Mutational analysis of a minibinder designed against adenylate kinase

The target is adenylate kinase from Magnetococcus marinus.

Target sequence: MKVVLMGPPGAGKGTQARKISEKYGIPQLSTGDMLRAAVAAGSEVGLRAKAAMESGSLVTDEIVLGIIQDRTDEADCDQGYLLDGFPRTLAQAEGLDAMLAKRNQSIDVVIDIKVEDEPLVARITGRSSCEKCGEGYHDSFKPSAQPNVCDKCSGTLKRRADDNADTVRNRLEVYHKQTAPLIGYYDAKGLLKEVDGMQEMGKVLEDLCAILG

Starting binder sequence: EEVDEEEVERRAEAVVSEFQPMTEEEFERRKKELDEYYEEEDDMFGFLKEYRKLVLQRKMSKHPDDEEKRLEIAREFFREEEEAERRERRRQRQ

In silico complex, binder last:
């Protein structure tokens, strides 16, 4: 069972992906984790990625697909996997399909978690975390008992520099622009399913499981 | 594929005009910040894009008194980027 999970930043995608991974016994394949692991292992494709990064050259789609190919060849992927954060462009989606086709395989379903932009802006701009212990907070949804003080360790709460409204809205605009061709691509193949991500987390999970069977 | 050399020159001139030298110590600090931010976001492509820009600034910082050298470095950077962007735009129109 090969799943692509799509959704904007702040949509709860990571939490849902973890729950699906546990329920179905398939690995959640994070693109950042795969890149870091390939570089650390010193694989052929990992070394090419490292060289491109150090020289300031582009890490090409061929390199990224090679990282994914190496990872999906591992035994824990035999029953399937969930791709999180890839593909992000039409070129990447076409390359993924071509890679899988060589192995007589294909993506089984692409799930788009739909969330409205303004609620996401509010969620991201209101979030903070303890600089000492990492405990997460939110101005409205999970406030600390004392302003700017962690409830667990009394550390100072911090916000990320890019979690301001203008930056977040720009990131969402870029996300939507990048995903529009991707949605069309997978919809034309009959693979696209949409899930209302504005629902409570347990209901979103129910809907995801109903799609996956 | 054909590279738009006017666009390459325009982008190179823009980044050089805004150039401020960066020490190796500052480069390492910014690299650490990028690693932490994009690990939390799980956004490899965002990381790679920003890291590449940081490497450009580091390369230009080795030539603080030589604007023409900084322009050469920036032209190479944007020529590669323009080639990739043109390929993606062509693909989307098909």

All structures and binding effects described here are computed predictions, not measurements.

1. E41Y/K59H/E80S is made in the starting design, the first template. Binder E41 (helix 2) forms salt bridges with target R127, R160 and R171, while binder K59 (helix 3) and E80 (helix 4) hydrogen-bond to the target backbone at S55 and L58, respectively. The variant's predicted affinity sinks slightly below the template's. Y41 hydrogen-bonds to target R127 and R160, H59 rests against target S55, and S80 hardly reaches target L58. Lost salt bridges or backbone bonds could be responsible, but the mutations cannot be separated here.

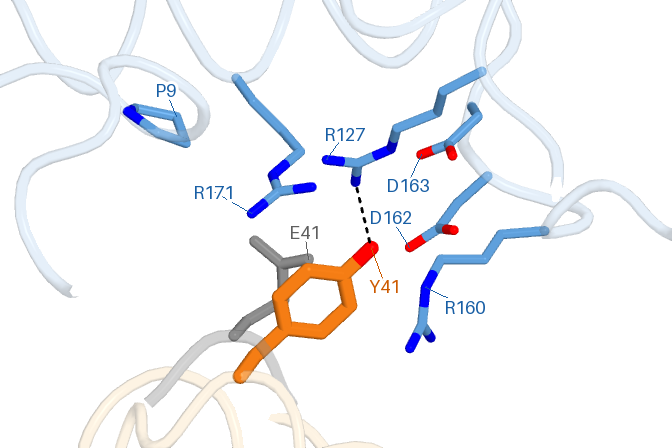
E41Y near target R127, R160 and R171, with the old side chain in gray, the new one in orange and target residues in blue. In every panel, a dashed line is a polar contact in that particular model; the text counts only contacts that most of the models share.

2. E41L changes only the helix 2 glutamate that pairs with target R127, R160 and R171. Its computed effect on binding is slightly favorable, and the variant becomes the template. L41 makes only glancing contact with target P9, G10, R127 and R171. The salt bridges appear dispensable, perhaps because they do little more than repay the cost of stripping water from a carboxylate.

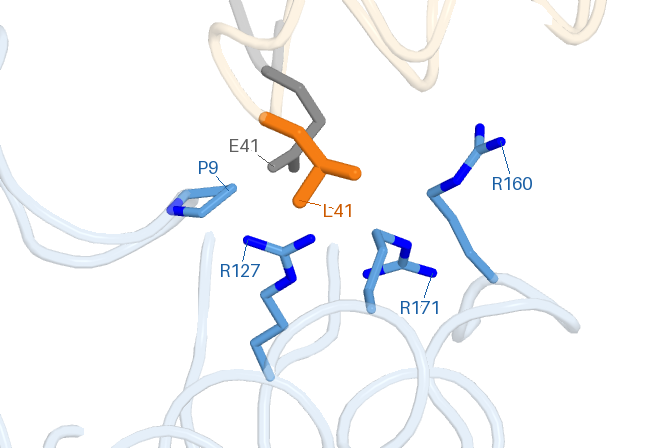
E41L with target P9, R127, R160 and R171.

3. F45E replaces a helix 3 phenylalanine that lies against target T31, V64, F86 and R88. The modelled complex is less tight than the template's, and F45 is retained. E45 gains a salt bridge to target R88 and a hydrogen bond to target Q92, but sits near the like charge of target D61. That repulsion and the loss of nonpolar contact probably outweigh the new bonds.

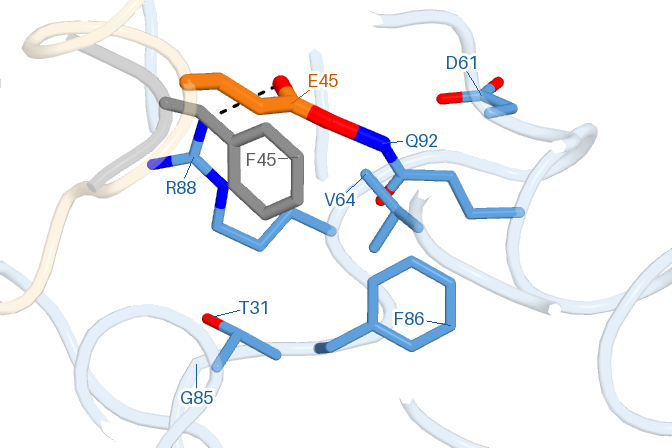
F45E among target T31, D61, V64, F86, R88 and Q92.

4. M44F/F45Y/E76D alters helices 3 and 4. Binder M44 touches target G32 and L35, binder F45 touches target T31, V64, F86 and R88, and binder E76 has no persistent partner. Placed in the template, the mutations shift predicted binding favorably, and all are carried forward. F44 adds contact with target T31, Y45 keeps only target R88, and D76 remains unengaged. The ring at 44 may fill its site better than methionine, although no mutation can be credited individually.

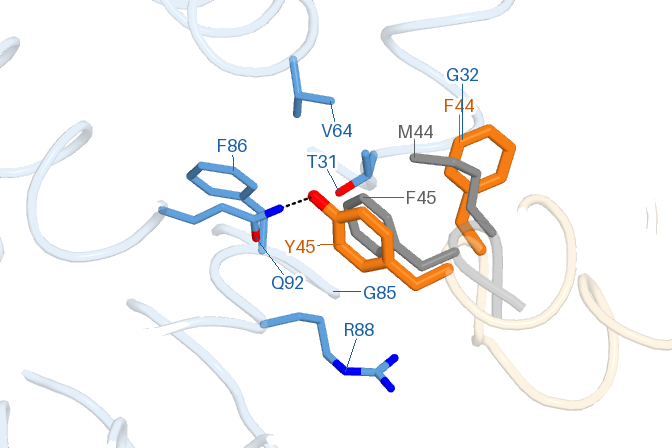
M44F and F45Y with target T31, G32, V64, F86 and R88.

5. Y37R/Y45R/E80H spans three helices. Binder Y37 (helix 2) contacts target R160, D162, D163 and R171, binder Y45 meets target R88, and binder E80 lies along target S57 and L58. The variant's expected affinity falls far below that of the template, which is kept. The binder cannot be placed reliably, so its new contacts are unknown. Arginines introduced beside target arginines may be repelled, but the loss of E80 could also contribute.

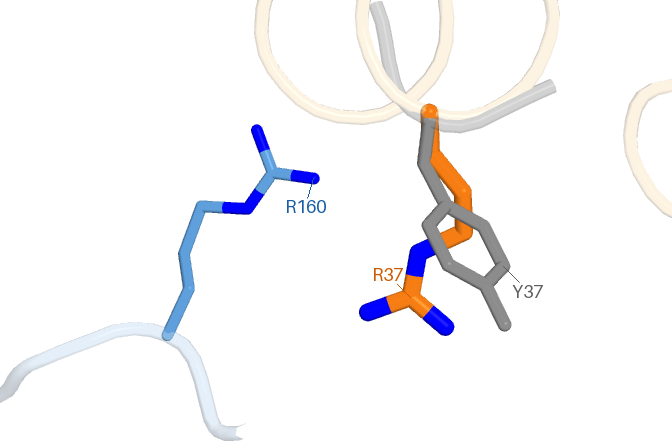
Y37R near target R160, with the previous binder superimposed on the new pose.

6. E88W replaces a helix 4 glutamate that hydrogen-bonds to the backbone of target L90. The predicted effect on binding is slightly unfavorable, and the mutation is dropped. W88 only brushes target T89 and K177, suggesting that the indole gives up a polar bond without finding a surface to cover.

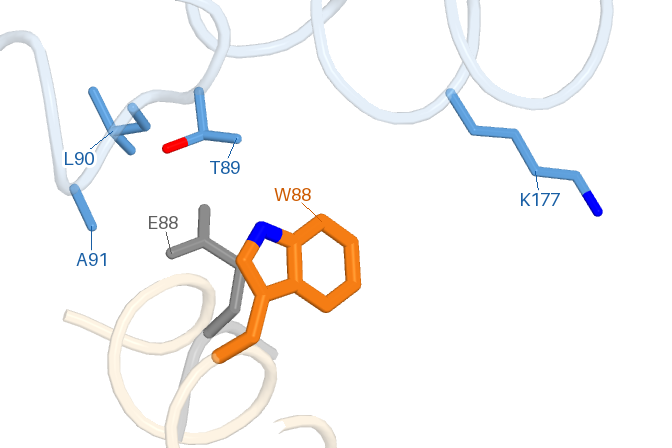
E88W with target T89, L90, A91 and K177.

7. F47V changes a helix 3 residue whose ring rests on target M53. The variant is predicted to bind far less tightly than the template and is set aside. V47 has no lasting target contact, and helix 2 contacts rearrange, with binder Y38 meeting target G32 and R36 and binder Y37 no longer resting on target R160. The ring may therefore both cover the methionine and help position the binder.

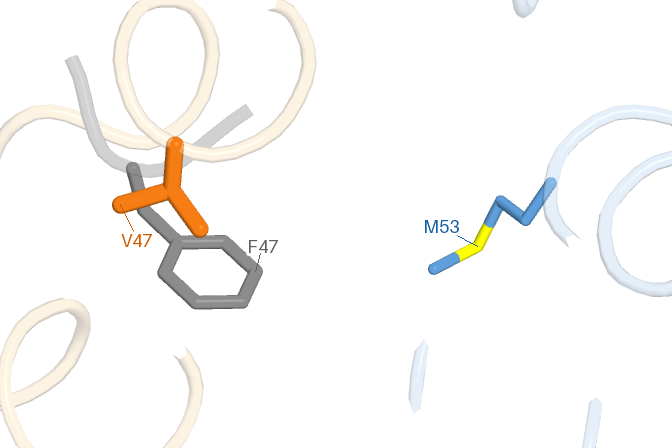
F47V beside target M53.

8. Y37W/E40Q/L41H alters helix 2. Binder Y37 hydrogen-bonds to target D163 and R171, binder E40 pairs with target R127, and binder L41 touches target P9 and R171 and shares a backbone hydrogen bond with target G10. Together the mutations shift computed binding unfavorably and are not kept. W37 and H41 both hydrogen-bond to target D162, and Q40 contacts target R160. These interactions may be poor substitutes for the original ones, though each mutation's share is unresolved.

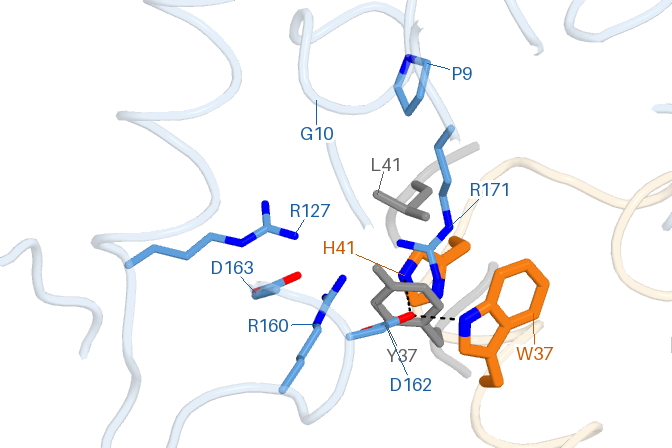
Y37W and L41H with target P9, G10, R160, D162, D163 and R171.

9. K59S shortens the helix 3 lysine that hydrogen-bonds to the backbone of target S55. Predicted affinity stays about level, and the template is unchanged. S59 makes no regular contact with the target. The lysine's bond is probably worth little, as is common where water competes for the same groups.

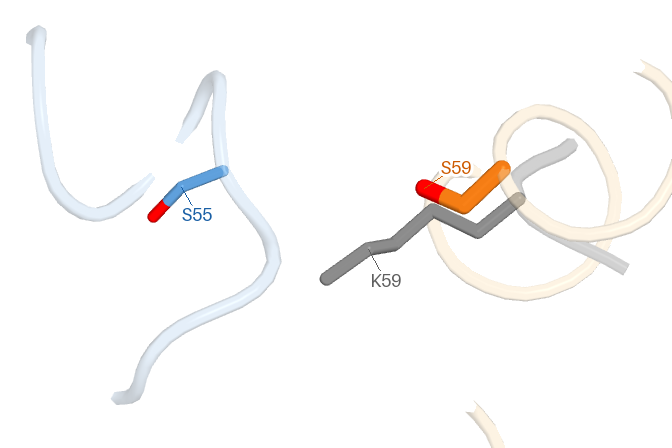
K59S beside target S55.

10. D42G lies in the loop between helices 2 and 3. The aspartate forms a salt bridge with target K13 and a hydrogen bond to the backbone of target G14, close to the like charge of target D84. The binding prediction is neutral, and D42 stays. G42 scarcely contacts target K13, so relief of the repulsion may offset the lost bonds.

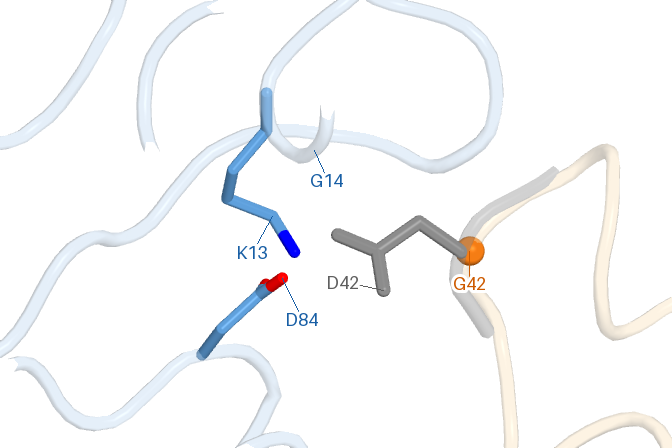
D42G with target K13, G14 and D84.

11. E80S changes only the helix 4 glutamate that lies against target S57 and L58 and hydrogen-bonds to the latter's backbone. The modelled complex is held less tightly than the template's, so E80 is retained. S80 only grazes target L58 and is probably too short to reach its backbone. This mutation may also have contributed to the outcome of variant 1.

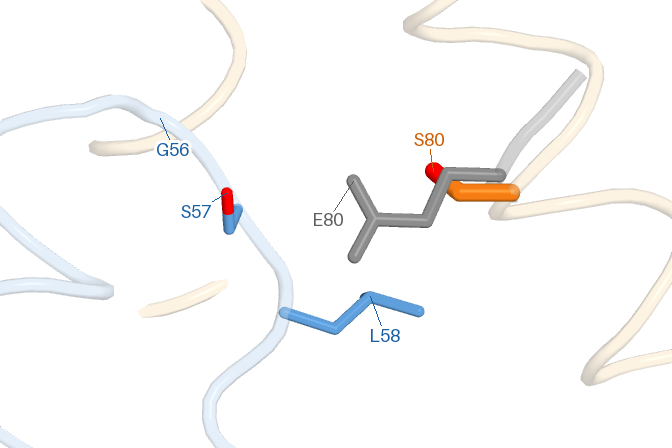
E80S with target G56, S57 and L58.

12. Y51M replaces a helix 3 tyrosine that, one turn from binder F47, also rests on target M53. In the template it shifts predicted binding unfavorably, and it is not adopted. M51 keeps no consistent target contact. A flexible chain probably covers the target methionine less well than a flat, rigid ring.

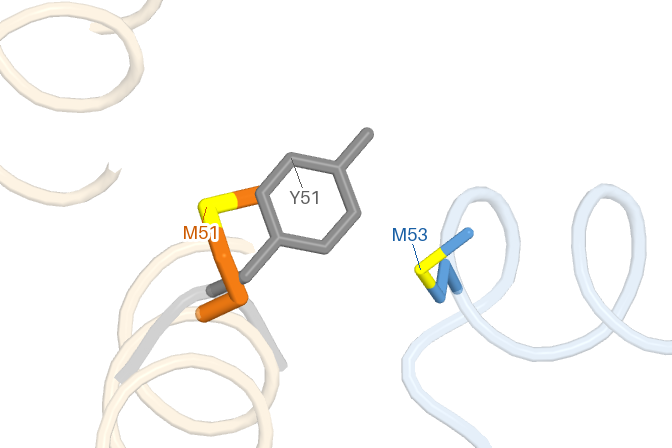
Y51M beside target M53.

13. E39L/R52L exchanges two charged residues for leucine. Binder E39 (helix 2) pairs with target R36 near the like charge of target D33, while binder R52 (helix 3) lies across target G56 and L58 and hydrogen-bonds to the glycine's backbone. Expected affinity sinks far below that of the template, which stands. The modelled placement is too uncertain to assign new contacts. Leucine can make neither side-chain bond, so either loss could be the cause.

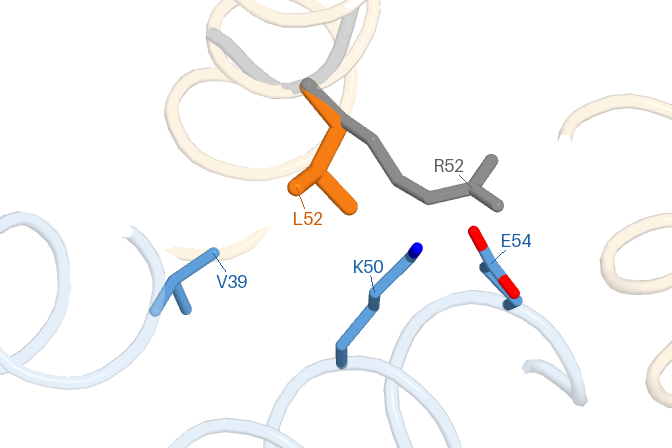
R52L with target V39, K50 and E54, the previous binder being superimposed on the new pose.

14. F47L puts leucine in place of the helix 3 ring that contacts target M53. The computed effect on binding is strongly unfavorable, and F47 remains. Like valine, L47 fails to maintain contact with the target. Hydrophobicity alone thus seems insufficient, and the position probably needs the reach or flat face of a ring, which pairs well with methionine sulfur.

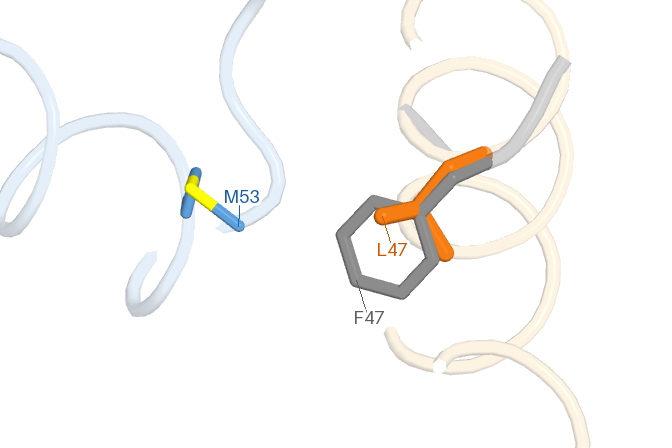
F47L beside target M53.

15. I73L changes a helix 4 residue with no persistent target contact. The variant is predicted to bind slightly more tightly and becomes the template. L73 does not engage the target either, and the interface contacts are unchanged, so they do not explain the gain.

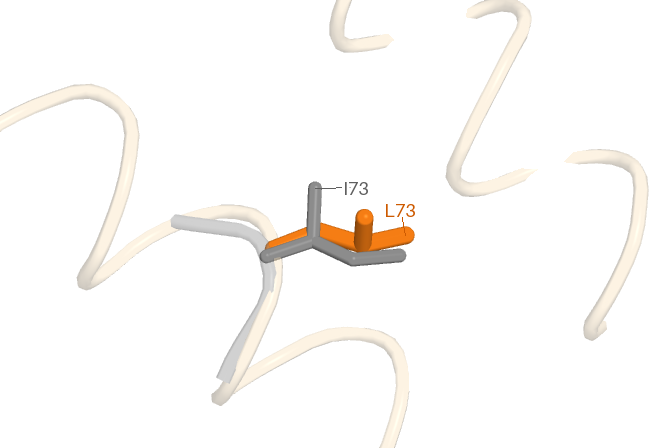
I73L, with no target residue near enough to be shown.

16. M22V/K49E alters a loop residue and a helix 3 residue, respectively, neither in regular contact with the target. The pair shifts modelled binding slightly in the favorable direction and is carried forward. Neither new residue engages the target. Elsewhere, binder R30 gains a salt bridge to target D162, while binder Y37 and L41 lose contact with target R171. Any benefit is presumably indirect and cannot be assigned to either mutation.

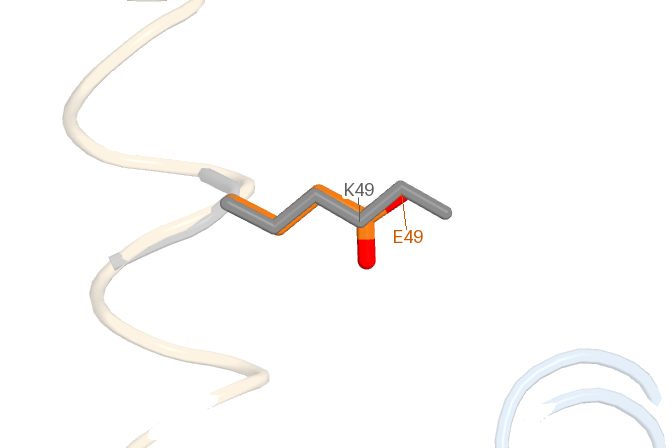
K49E, with no target residue near enough to be shown.

17. Y45S/E50A/K59Y alters helix 3. Binder Y45 rests on target R88 and hydrogen-bonds to target Q92, binder E50 has no stable target partner, and binder K59 bonds to the backbone of target S55. Predicted affinity stays about level with that of the template, which is kept. S45 hydrogen-bonds to target R88 and R171, A50 remains unengaged, and Y59 touches target S55 and bonds to the backbone of target E54. A ring at 45 may be dispensable, although the other mutations could be compensating.

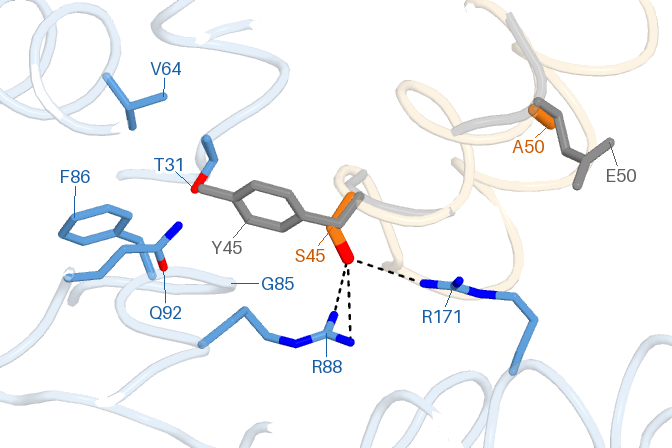
Y45S and E50A with target T31, V64, R88, Q92 and R171.

18. F47V is made in the template that now includes I73L and M22V/K49E, where binder F47 still rests on target M53. The binding prediction is strongly unfavorable, and the mutation is discarded. V47 leaves the methionine and only skims target R171, while binder Y38 again bonds to the backbone of target G32. The agreement with variant 7 suggests that the ring is needed in both backgrounds.

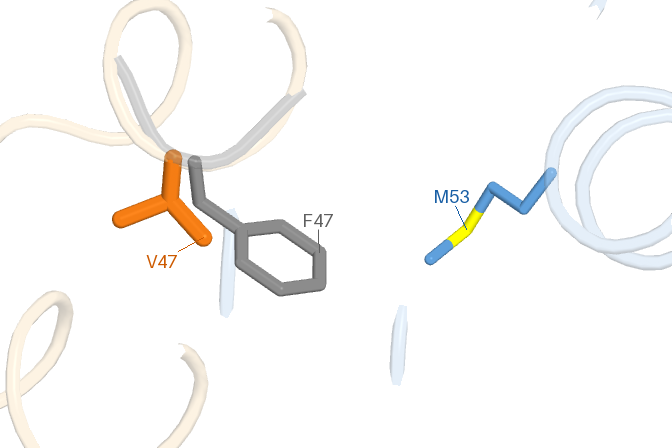
F47V with target M53.

19. E40Y replaces a helix 2 glutamate that forms a salt bridge with target R160 in this template. The modelled complex is about as tight as the template's, and E40 is kept. Y40 lies against target R127 and hydrogen-bonds to it, apparently trading one arginine interaction for another of similar value.

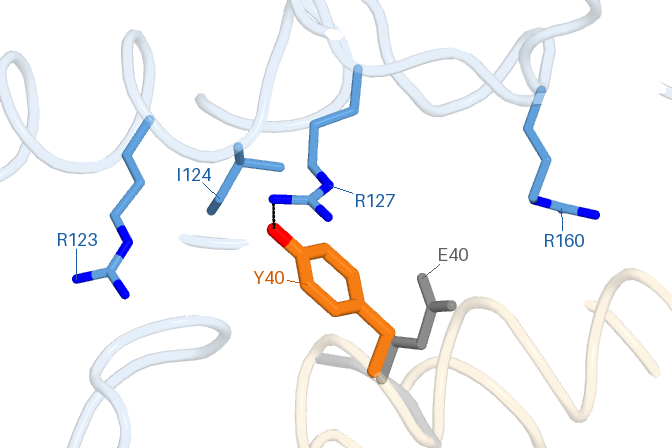
E40Y with target R123, I124, R127 and R160.

The best design overall is variant 16, which carries M22V/E41L/M44F/F45Y/K49E/I73L/E76D. It is predicted to bind far more tightly than the starting design, and its interface is modelled with confidence.

Final binder sequence: EEVDEEEVERRAEAVVSEFQPVTEEEFERRKKELDEYYEELDDFYGFLEEYRKLVLQRKMSKHPDDEEKRLELARDFFREEEEAERRERRRQRQ

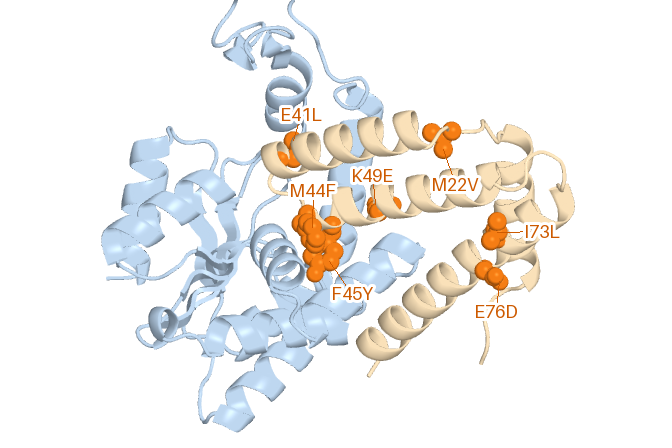
The final complex, with the target in pale blue, the binder in pale orange and side chains that differ from the start as orange spheres.

The predictions most clearly favor aromatic side chains at binder positions 47 and 51, which cover target M53 together with binder L48. They also favor a long hydrogen-bond acceptor, glutamate, at binder position 80 to reach the backbone of target L58. Binder R52 bonds to the same target loop and seems worth preserving, although it is only mutated together with E39.

At binder position 41, leucine, which ends up against target P9 and I124, is slightly preferred to glutamate despite the nearby arginines. Binder F44, against target T31, G32 and L35, and binder Y45, against target R88 and Q92, are favored as part of a group. The support for binder Y37, beside target R160, D162 and D163, likewise comes only from combined mutations. Binder positions 40, 42 and 59 tolerate the single substitutions tried.

The predictions argue against aliphatic replacements at binder positions 47 and 51, a short side chain at 80, a negative charge at 45 and, more mildly, tryptophan at 88. They also strongly disfavor the combinations Y37R/Y45R/E80H and E39L/R52L.